# A nanobody against a YhcH/YjgK/YiaL family protein

The nanobody covered a patch of β-strands and adjoining loops on its target, a YhcH/YjgK/YiaL family protein from Eggerthellaceae. The strands presented mostly polar and charged side chains, with a phenylalanine lying next to an acidic loop.

Target sequence: READLARRPLGRADIDGDEVFANVQEYDTVPAGQKQMEAHRRYYDVQYVVEGEEVLQYAPLAGLAPSGEFDEEADFGLFATPLAPSSIVLRAGEMAVLAPEDAHKPGCAVGEPGRVRKIVVKVRA

Starting nanobody: QVQLVESGGGLVQAGGSLRLSCAASGSISNINLMGWYRQAPGKQRELVATISDGGSTKYADSVKGRFTISRDNAKNTVYLQMNSLKPEDTAVYYCRHVVFANGSLEPYWGQGTQVTVSS

Predicted complex (target, then binder):
Amino acid sequence: READLARRPLGRADIDGDEVFANVQEYDTVPAGQKQMEAHRRYYDVQYVVEGEEVLQYAPLAGLAPSGEFDEEADFGLFATPLAPSSIVLRAGEMAVLAPEDAHKPGCAVGEPGRVRKIVVKVRA
Amino acid sequence: QVQLVESGGGLVQAGGSLRLSCAASGSISNINLMGWYRQAPGKQRELVATISDGGSTKYADSVKGRFTISRDNAKNTVYLQMNSLKPEDTAVYYCRHVVFANGSLEPYWGQGTQVTVSS
């Protein structure tokens, strides 16, 4: 397995400047009801779980109610969770690819909150 | 929880300089964006400068060439060097960090620091 991924420093690592870069993250998951959907306009997300597990909720962005203004500088918007979003469990070694048209809610607990180490690769859309 | 604390504001004569800093405290693993905004009395809050986690910067046109934003990722701190200050720079300056928390982006604001530029 990729032992190097488990030991990478937290934070951003450039692959090709702002065209392709990675964010190495660690956090505790929380119940899905405590979070909102988010979306990005300028990048695809490749969300790869290194250790632990989480639920990723997602829905088409079109038609979701925004929870505020889109943040152009940080490239994100927040949106209300629709009544019945799609859900998948991502475990170590698994990944999801999210396009700008995909609203998503990562970091949701699988049952009890747990620790997750994740790498998010941003690829310019 | 993340707390942001600004410092470095004050009263300065036109043409002078100030350096603002804003330190983030709490359990933080990564900060996507750090930035400075300002609000003059009776006006809307406006962007002054931002710096991404990759080092890319943006500035409002009104401050380009006079203000410089920088960040120290090890200290979770953003700085704003403000040179050649003008009376129209008078405002409350707010720092803003966009933080990854629990896998999601969350914005945090500081309480603001007053900058007053006398003519």

Residues were numbered sequentially along each chain, rather than by an antibody scheme. All structures and binding effects were computed, and none was tested experimentally.

At the start, binder Arg96 and Lys58 formed salt bridges with Asp71 and Glu73, respectively, in the target's acidic loop, while binder Asp53 paired with target Arg12. Val98, Leu105 and Pro107 of the binder's CDR3 loop gathered around target Phe76. Each mutant was built on the best design so far and compared with it.

## The polar strands and the Lys35 loop

The predicted effect of F100Y on binding was favorable. In CDR3, Phe100 had rested against target Gln25. Tyrosine kept that contact and also packed against and hydrogen-bonded to target Asn23, while binder Asn30 settled against target Gly11. The added hydroxyl probably suited this polar strand by supplying a bonding partner without sacrificing the ring. F100Y was carried forward.

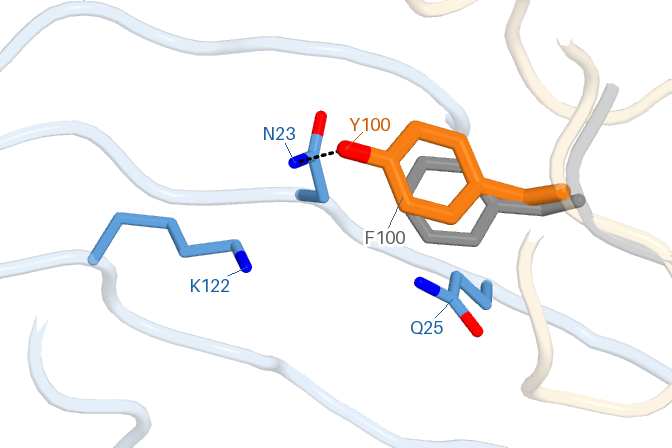
F100Y beside target Asn23, Gln25 and Lys122, with the old side chain gray, the new one orange and target residues blue. Dashes in these pictures mark polar contacts in a single prediction; the text goes by what most predictions agree on, which may be fewer bonds.

The model suggested that K58D with N102L left affinity far lower than before. In CDR2, Asp58 replaced the salt bridge to target Glu73 with a nearby like charge, a likely source of repulsion. In CDR3, Leu102 retained the packing on target Val30 and the backbone hydrogen bond to target Lys35, but lost asparagine's bond to the backbone of target Asp28. Neither substitution was kept.

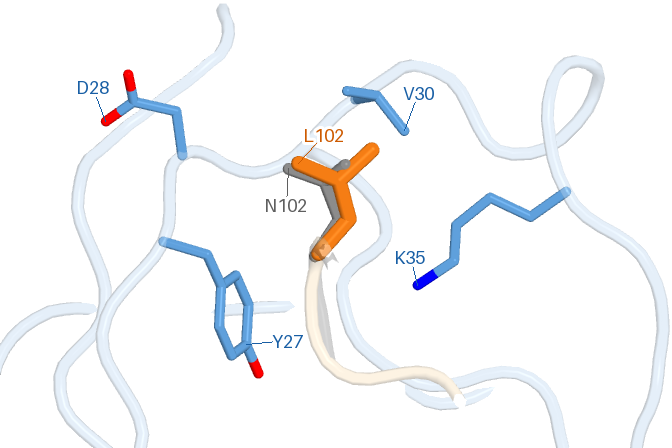
N102L among target Tyr27, Asp28, Val30 and Lys35.

The S29F and S104R substitutions sharply reduced predicted affinity. Ser29 in CDR1 had only grazed target Leu10 and Gln25, and Ser104 in CDR3 had hydrogen-bonded to target Lys35. The mutant could not be placed reliably on the target and was dropped. Crowding by the larger side chains, or repulsion between arginine and that lysine, remained conjectures.

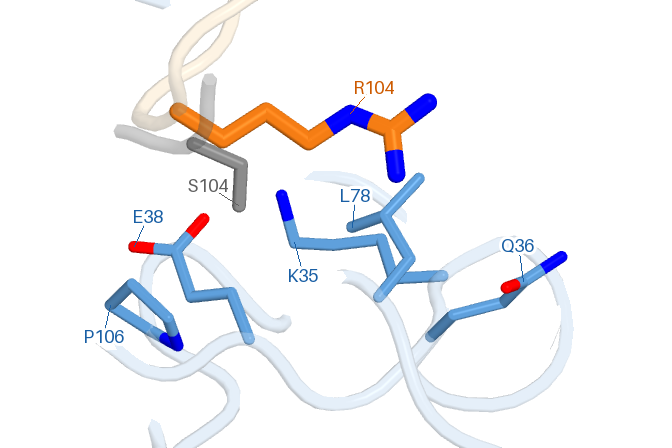
S104R with target Lys35, Gln36, Glu38, Leu78 and Pro106.

With D53P and Y100E, the binder was expected to grip the target less well. Pro53 in CDR2 gave up aspartate's salt bridge and packing with target Arg12. Glu100 lost tyrosine's hold on target Asn23 and scarcely reached target Gln25, and binder Asn30 no longer packed against target Gly11. Either substitution could have caused the decline, and both were discarded.

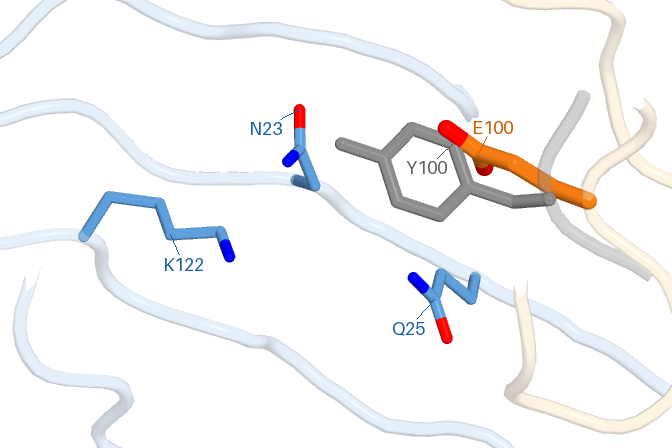
Y100E beside target Asn23, Gln25 and Lys122.

The computed effect of G54P, R96S and N102D on binding was severely detrimental. Gly54 in CDR2 had lain at the fringe of target Arg12, Arg96 in CDR3 had paired with target Asp71, and Asn102 had bonded to the backbone of target Asp28. No dependable binding pose emerged, and the mutant was set aside. Removing a positive charge and adding a negative one near target aspartates may have hurt, as may proline's rigidity.

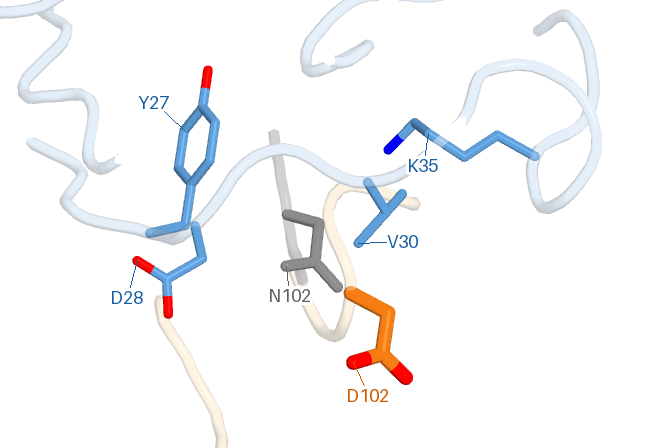
N102D, overlaid on the earlier design's pose, with target Tyr27, Asp28, Val30 and Lys35.

The model suggested that G54N with S104G left affinity higher than before. Asn54 gained a hydrogen bond to target Asp18, whereas Gly104 surrendered serine's bond to target Lys35 and only skimmed the surface. Binder Ser29 now packed against target Gln25 and bonded to the backbone of target Glu26. The new amide, glycine's backbone freedom or both may have improved the seating. This mutant became the best design so far.

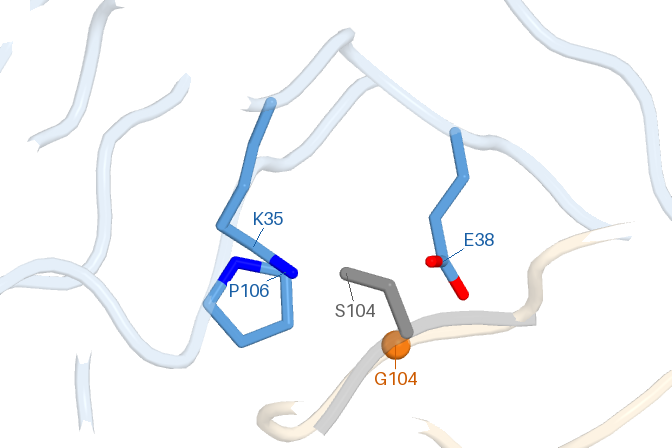
S104G near target Lys35, Glu38 and Pro106.

The S29G, N54S and Y100K substitutions greatly reduced modeled affinity. The smaller Gly29 and Ser54 made no lasting contact, forfeiting the bonds to target Glu26 and Asp18. Lys100 merely brushed target Asn23, apparently a poor replacement for a ring that both packed and bonded. Binder Leu47 and Thr50 gained packing on target Glu73, but binder Asn30, Asn32 and Asp53 lost packing elsewhere. The mutant was dropped.

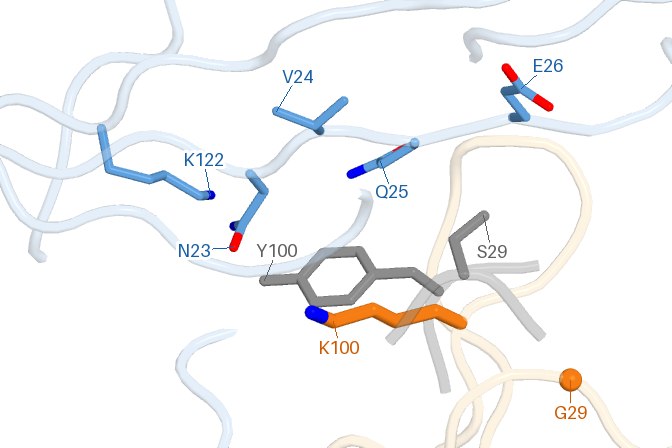
Y100K and S29G with target Asn23, Val24, Gln25, Glu26 and Lys122.

## The acidic loop and its neighbors

With L33K and V99A, the binder was predicted to grip the target less well. In CDR1, Lys33 preserved leucine's packing on target Glu73 and Ala74 and added salt bridges to target Asp71 and Glu73. Binder Thr50 gained a hydrogen bond to that glutamate, while binder Ser29 lost its bond to target Glu26. Position 99 in CDR3 had no stable target contact before or after. The contacts did not readily explain the decline, though valine might have supported the loop's shape. The pair was not retained.

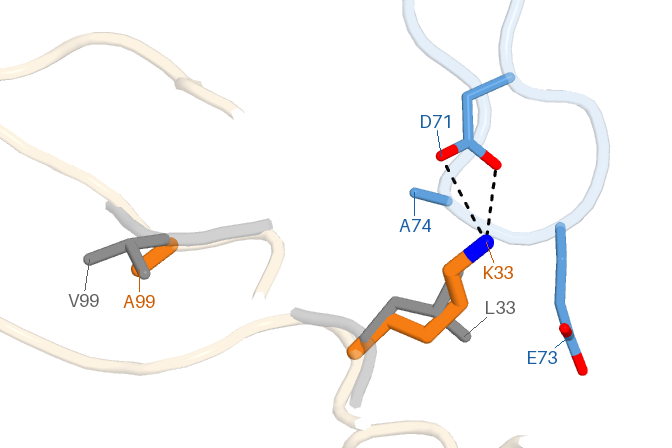
L33K and V99A with target Asp71, Glu73 and Ala74.

The predicted effect of S29P, K58N and V98L on binding was strongly detrimental. Ser29 had engaged target Gln25 and Glu26, Lys58 had paired with target Glu73, and Val98 had fitted against target Ala74 and Phe76. The mutant's placement was too uncertain to distinguish among a constrained CDR1, a lost charge and added bulk as causes. None of the substitutions was kept.

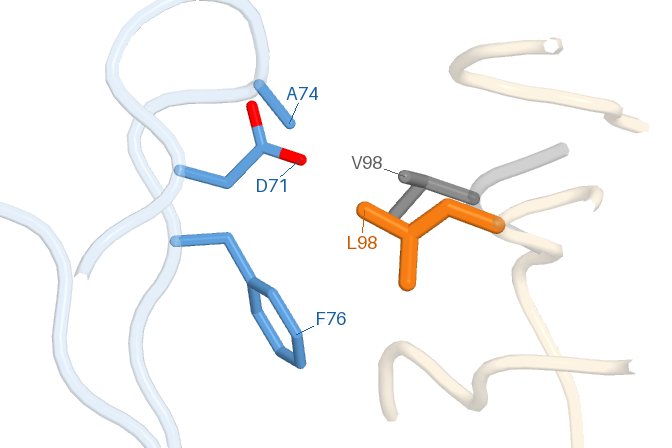
V98L beside target Asp71, Ala74 and Phe76.

The model suggested that S29N with P107L left affinity much lower than before. Asn29 preserved serine's contacts and added packing on target Glu26, but Leu107 hardly met target Phe76, against which proline had rested. Binder Tyr100 also lost its packing on target Gln25, and binder Asn102 its contacts with target Asp28 and Val30. Proline may have held CDR3 in shape, although this pair did not isolate its role. The best design so far stood.

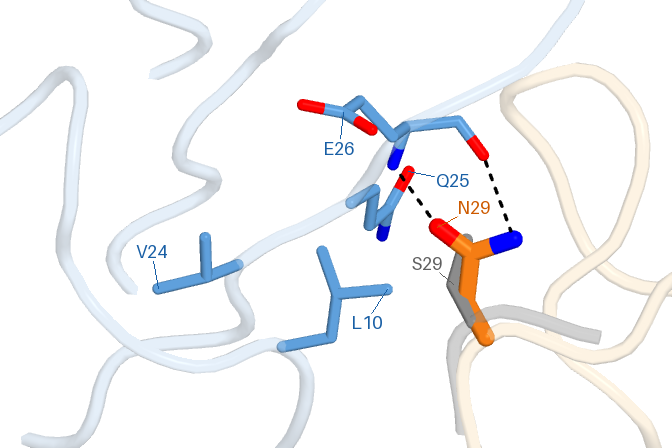
S29N with target Leu10, Val24, Gln25 and Glu26.

The L33K, S52L and A101V substitutions enhanced predicted affinity. Lys33 again bridged to target Asp71 and Glu73. In CDR2, Leu52 packed against that glutamate where serine had made no lasting contact, and Thr50 gained packing and a hydrogen bond there, although Lys58 lost its salt bridge. Val101 in CDR3, like alanine, only grazed target Lys35. Since L33K had fared worse alongside V99A, its salt bridges alone evidently did not decide the outcome. All three substitutions were carried forward.

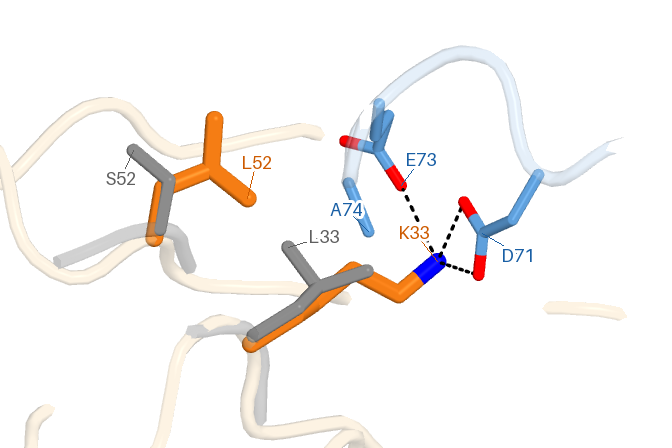
L33K and S52L beside target Asp71, Glu73 and Ala74.

## The Phe76 patch and the Gly11 edge

With N30S and L105I, the binder was expected to grip the target better. Ile105 kept leucine's backbone hydrogen bond to target Glu38 and its packing on target Phe76, and added packing against the glutamate. In CDR1, Ser30 gave up a hydrogen bond that asparagine had made to target Asn23 and most of its contact with target Gly11. Isoleucine's branching may have fitted better, or the smaller serine may have eased the seating of CDR1. Both were kept.

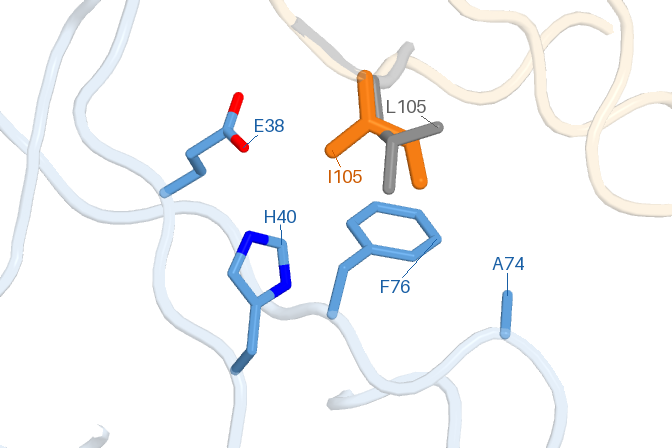
L105I among target Glu38, His40, Ala74 and Phe76.

The modeled effect of D53Y and V98L on binding was highly detrimental. Tyr53 still packed against target Arg12 but exchanged the salt bridge for a hydrogen bond. Leu98 stayed against target Phe76 yet lost target Ala74, as did binder Asn32. Binder Asn54 lost its bond to target Asp18 and binder Tyr100 its packing on target Asn23, suggesting that the bulkier residues had shifted the interface. The mutant was discarded.

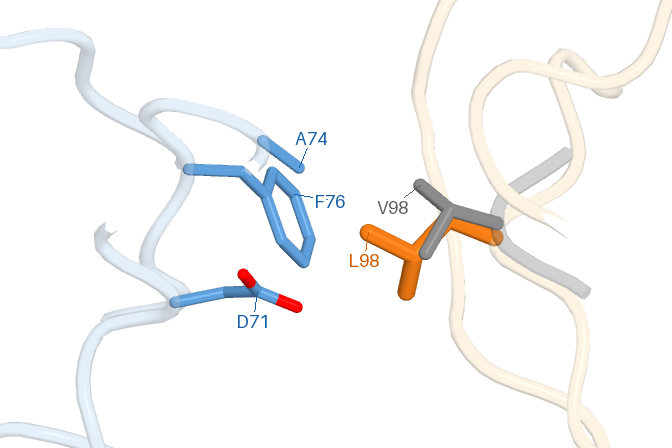
V98L with target Asp71, Ala74 and Phe76.

The model suggested that S29P, S30P and V98T left affinity far lower than before. Pro29 lost serine's contacts with target Gln25 and Glu26, although Pro30 packed against target Leu10 and Gly11. Thr98 retained only target Phe76. Binder Asn32 lost target Ala74, and binder Asn102 traded its contacts with target Asp28 and Val30 for packing on target Lys35. Adjacent prolines may have distorted CDR1, and threonine's hydroxyl may have suited the nonpolar patch poorly. None was retained.

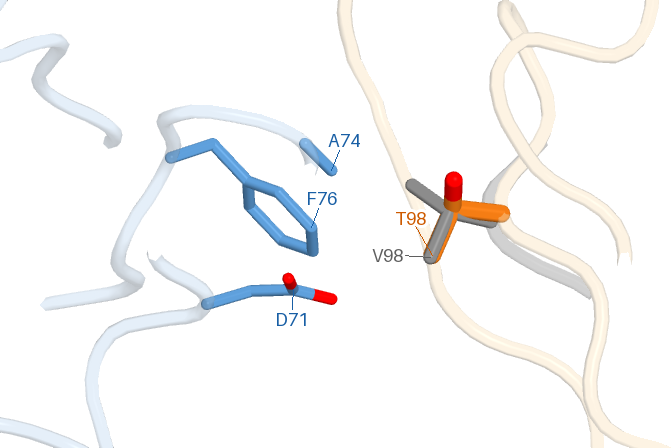
V98T beside target Asp71, Ala74 and Phe76.

The V98Q and I105V substitutions steeply reduced computed affinity. Gln98 hydrogen-bonded to target Asp71 but abandoned valine's packing on target Ala74 and Phe76. Binder Arg96 lost its salt bridge to that aspartate, perhaps displaced by glutamine, and binder Asn32 again lost target Ala74. The shorter Val105 kept its backbone bond and its contact with target Phe76, but no longer packed against target Glu38. The pair was dropped.

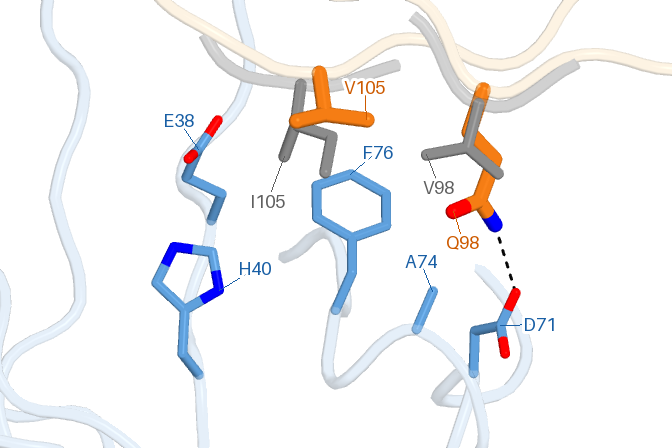
I105V and V98Q with target Glu38, His40, Asp71, Ala74 and Phe76.

With S30K, the binder was predicted to grip the target far less well. Where serine had brushed target Gly11, lysine hydrogen-bonded to target Asn23. However, binder Asp53 lost its packing on target Arg12, binder Asn54 its bond to target Asp18, and binder Tyr100 its packing on target Asn23. The long, charged side chain apparently disturbed more than its new bond repaid, and it was not kept.

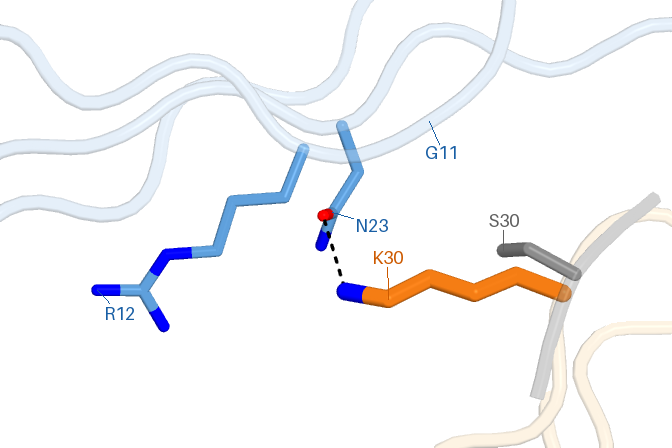
S30K near target Gly11, Arg12 and Asn23.

## The whole interface

The best design overall carried N30S, L33K, S52L, G54N, F100Y, A101V, S104G and L105I. Its predicted binding was far better than that of the starting nanobody, and its interface was modeled with confidence.

Final nanobody: QVQLVESGGGLVQAGGSLRLSCAASGSISSINKMGWYRQAPGKQRELVATILDNGSTKYADSVKGRFTISRDNAKNTVYLQMNSLKPEDTAVYYCRHVVYVNGGIEPYWGQGTQVTVSS

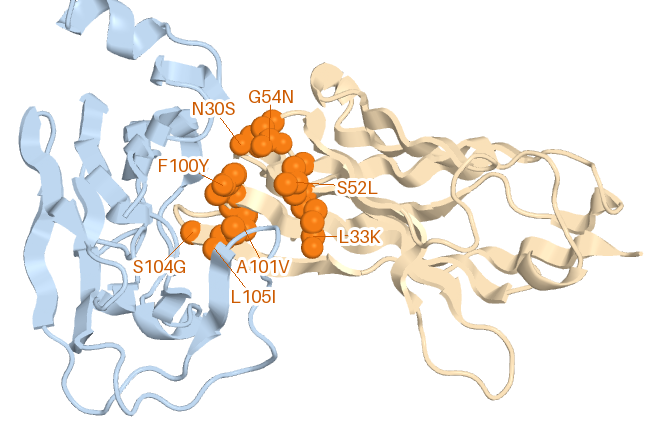
The final complex, with the target pale blue, the binder pale orange and side chains that differ from the start as orange spheres.

The predictions favored compact nonpolar side chains around target Phe76, supplied by binder Val98, Ile105 and Pro107. Every mutant that replaced Val98 fared far worse, though each also carried other substitutions. Complementary charges accompanied this patch: binder Lys33 and Arg96 faced the acidic loop, with Thr50 and Leu52 against target Glu73, and binder Asp53 faced target Arg12.

On the polar surface, the predictions favored hydrogen-bonding residues at binder Ser29, Asn54, Tyr100 and Asn102, and only the tyrosine's benefit was shown in isolation. Small residues at binder positions 30 and 104 belonged to improved designs. The predictions argued against long, positively charged side chains at those positions, an acid facing target Glu73, proline at binder position 29, and new hydrogen bonds gained at the cost of the surrounding packing.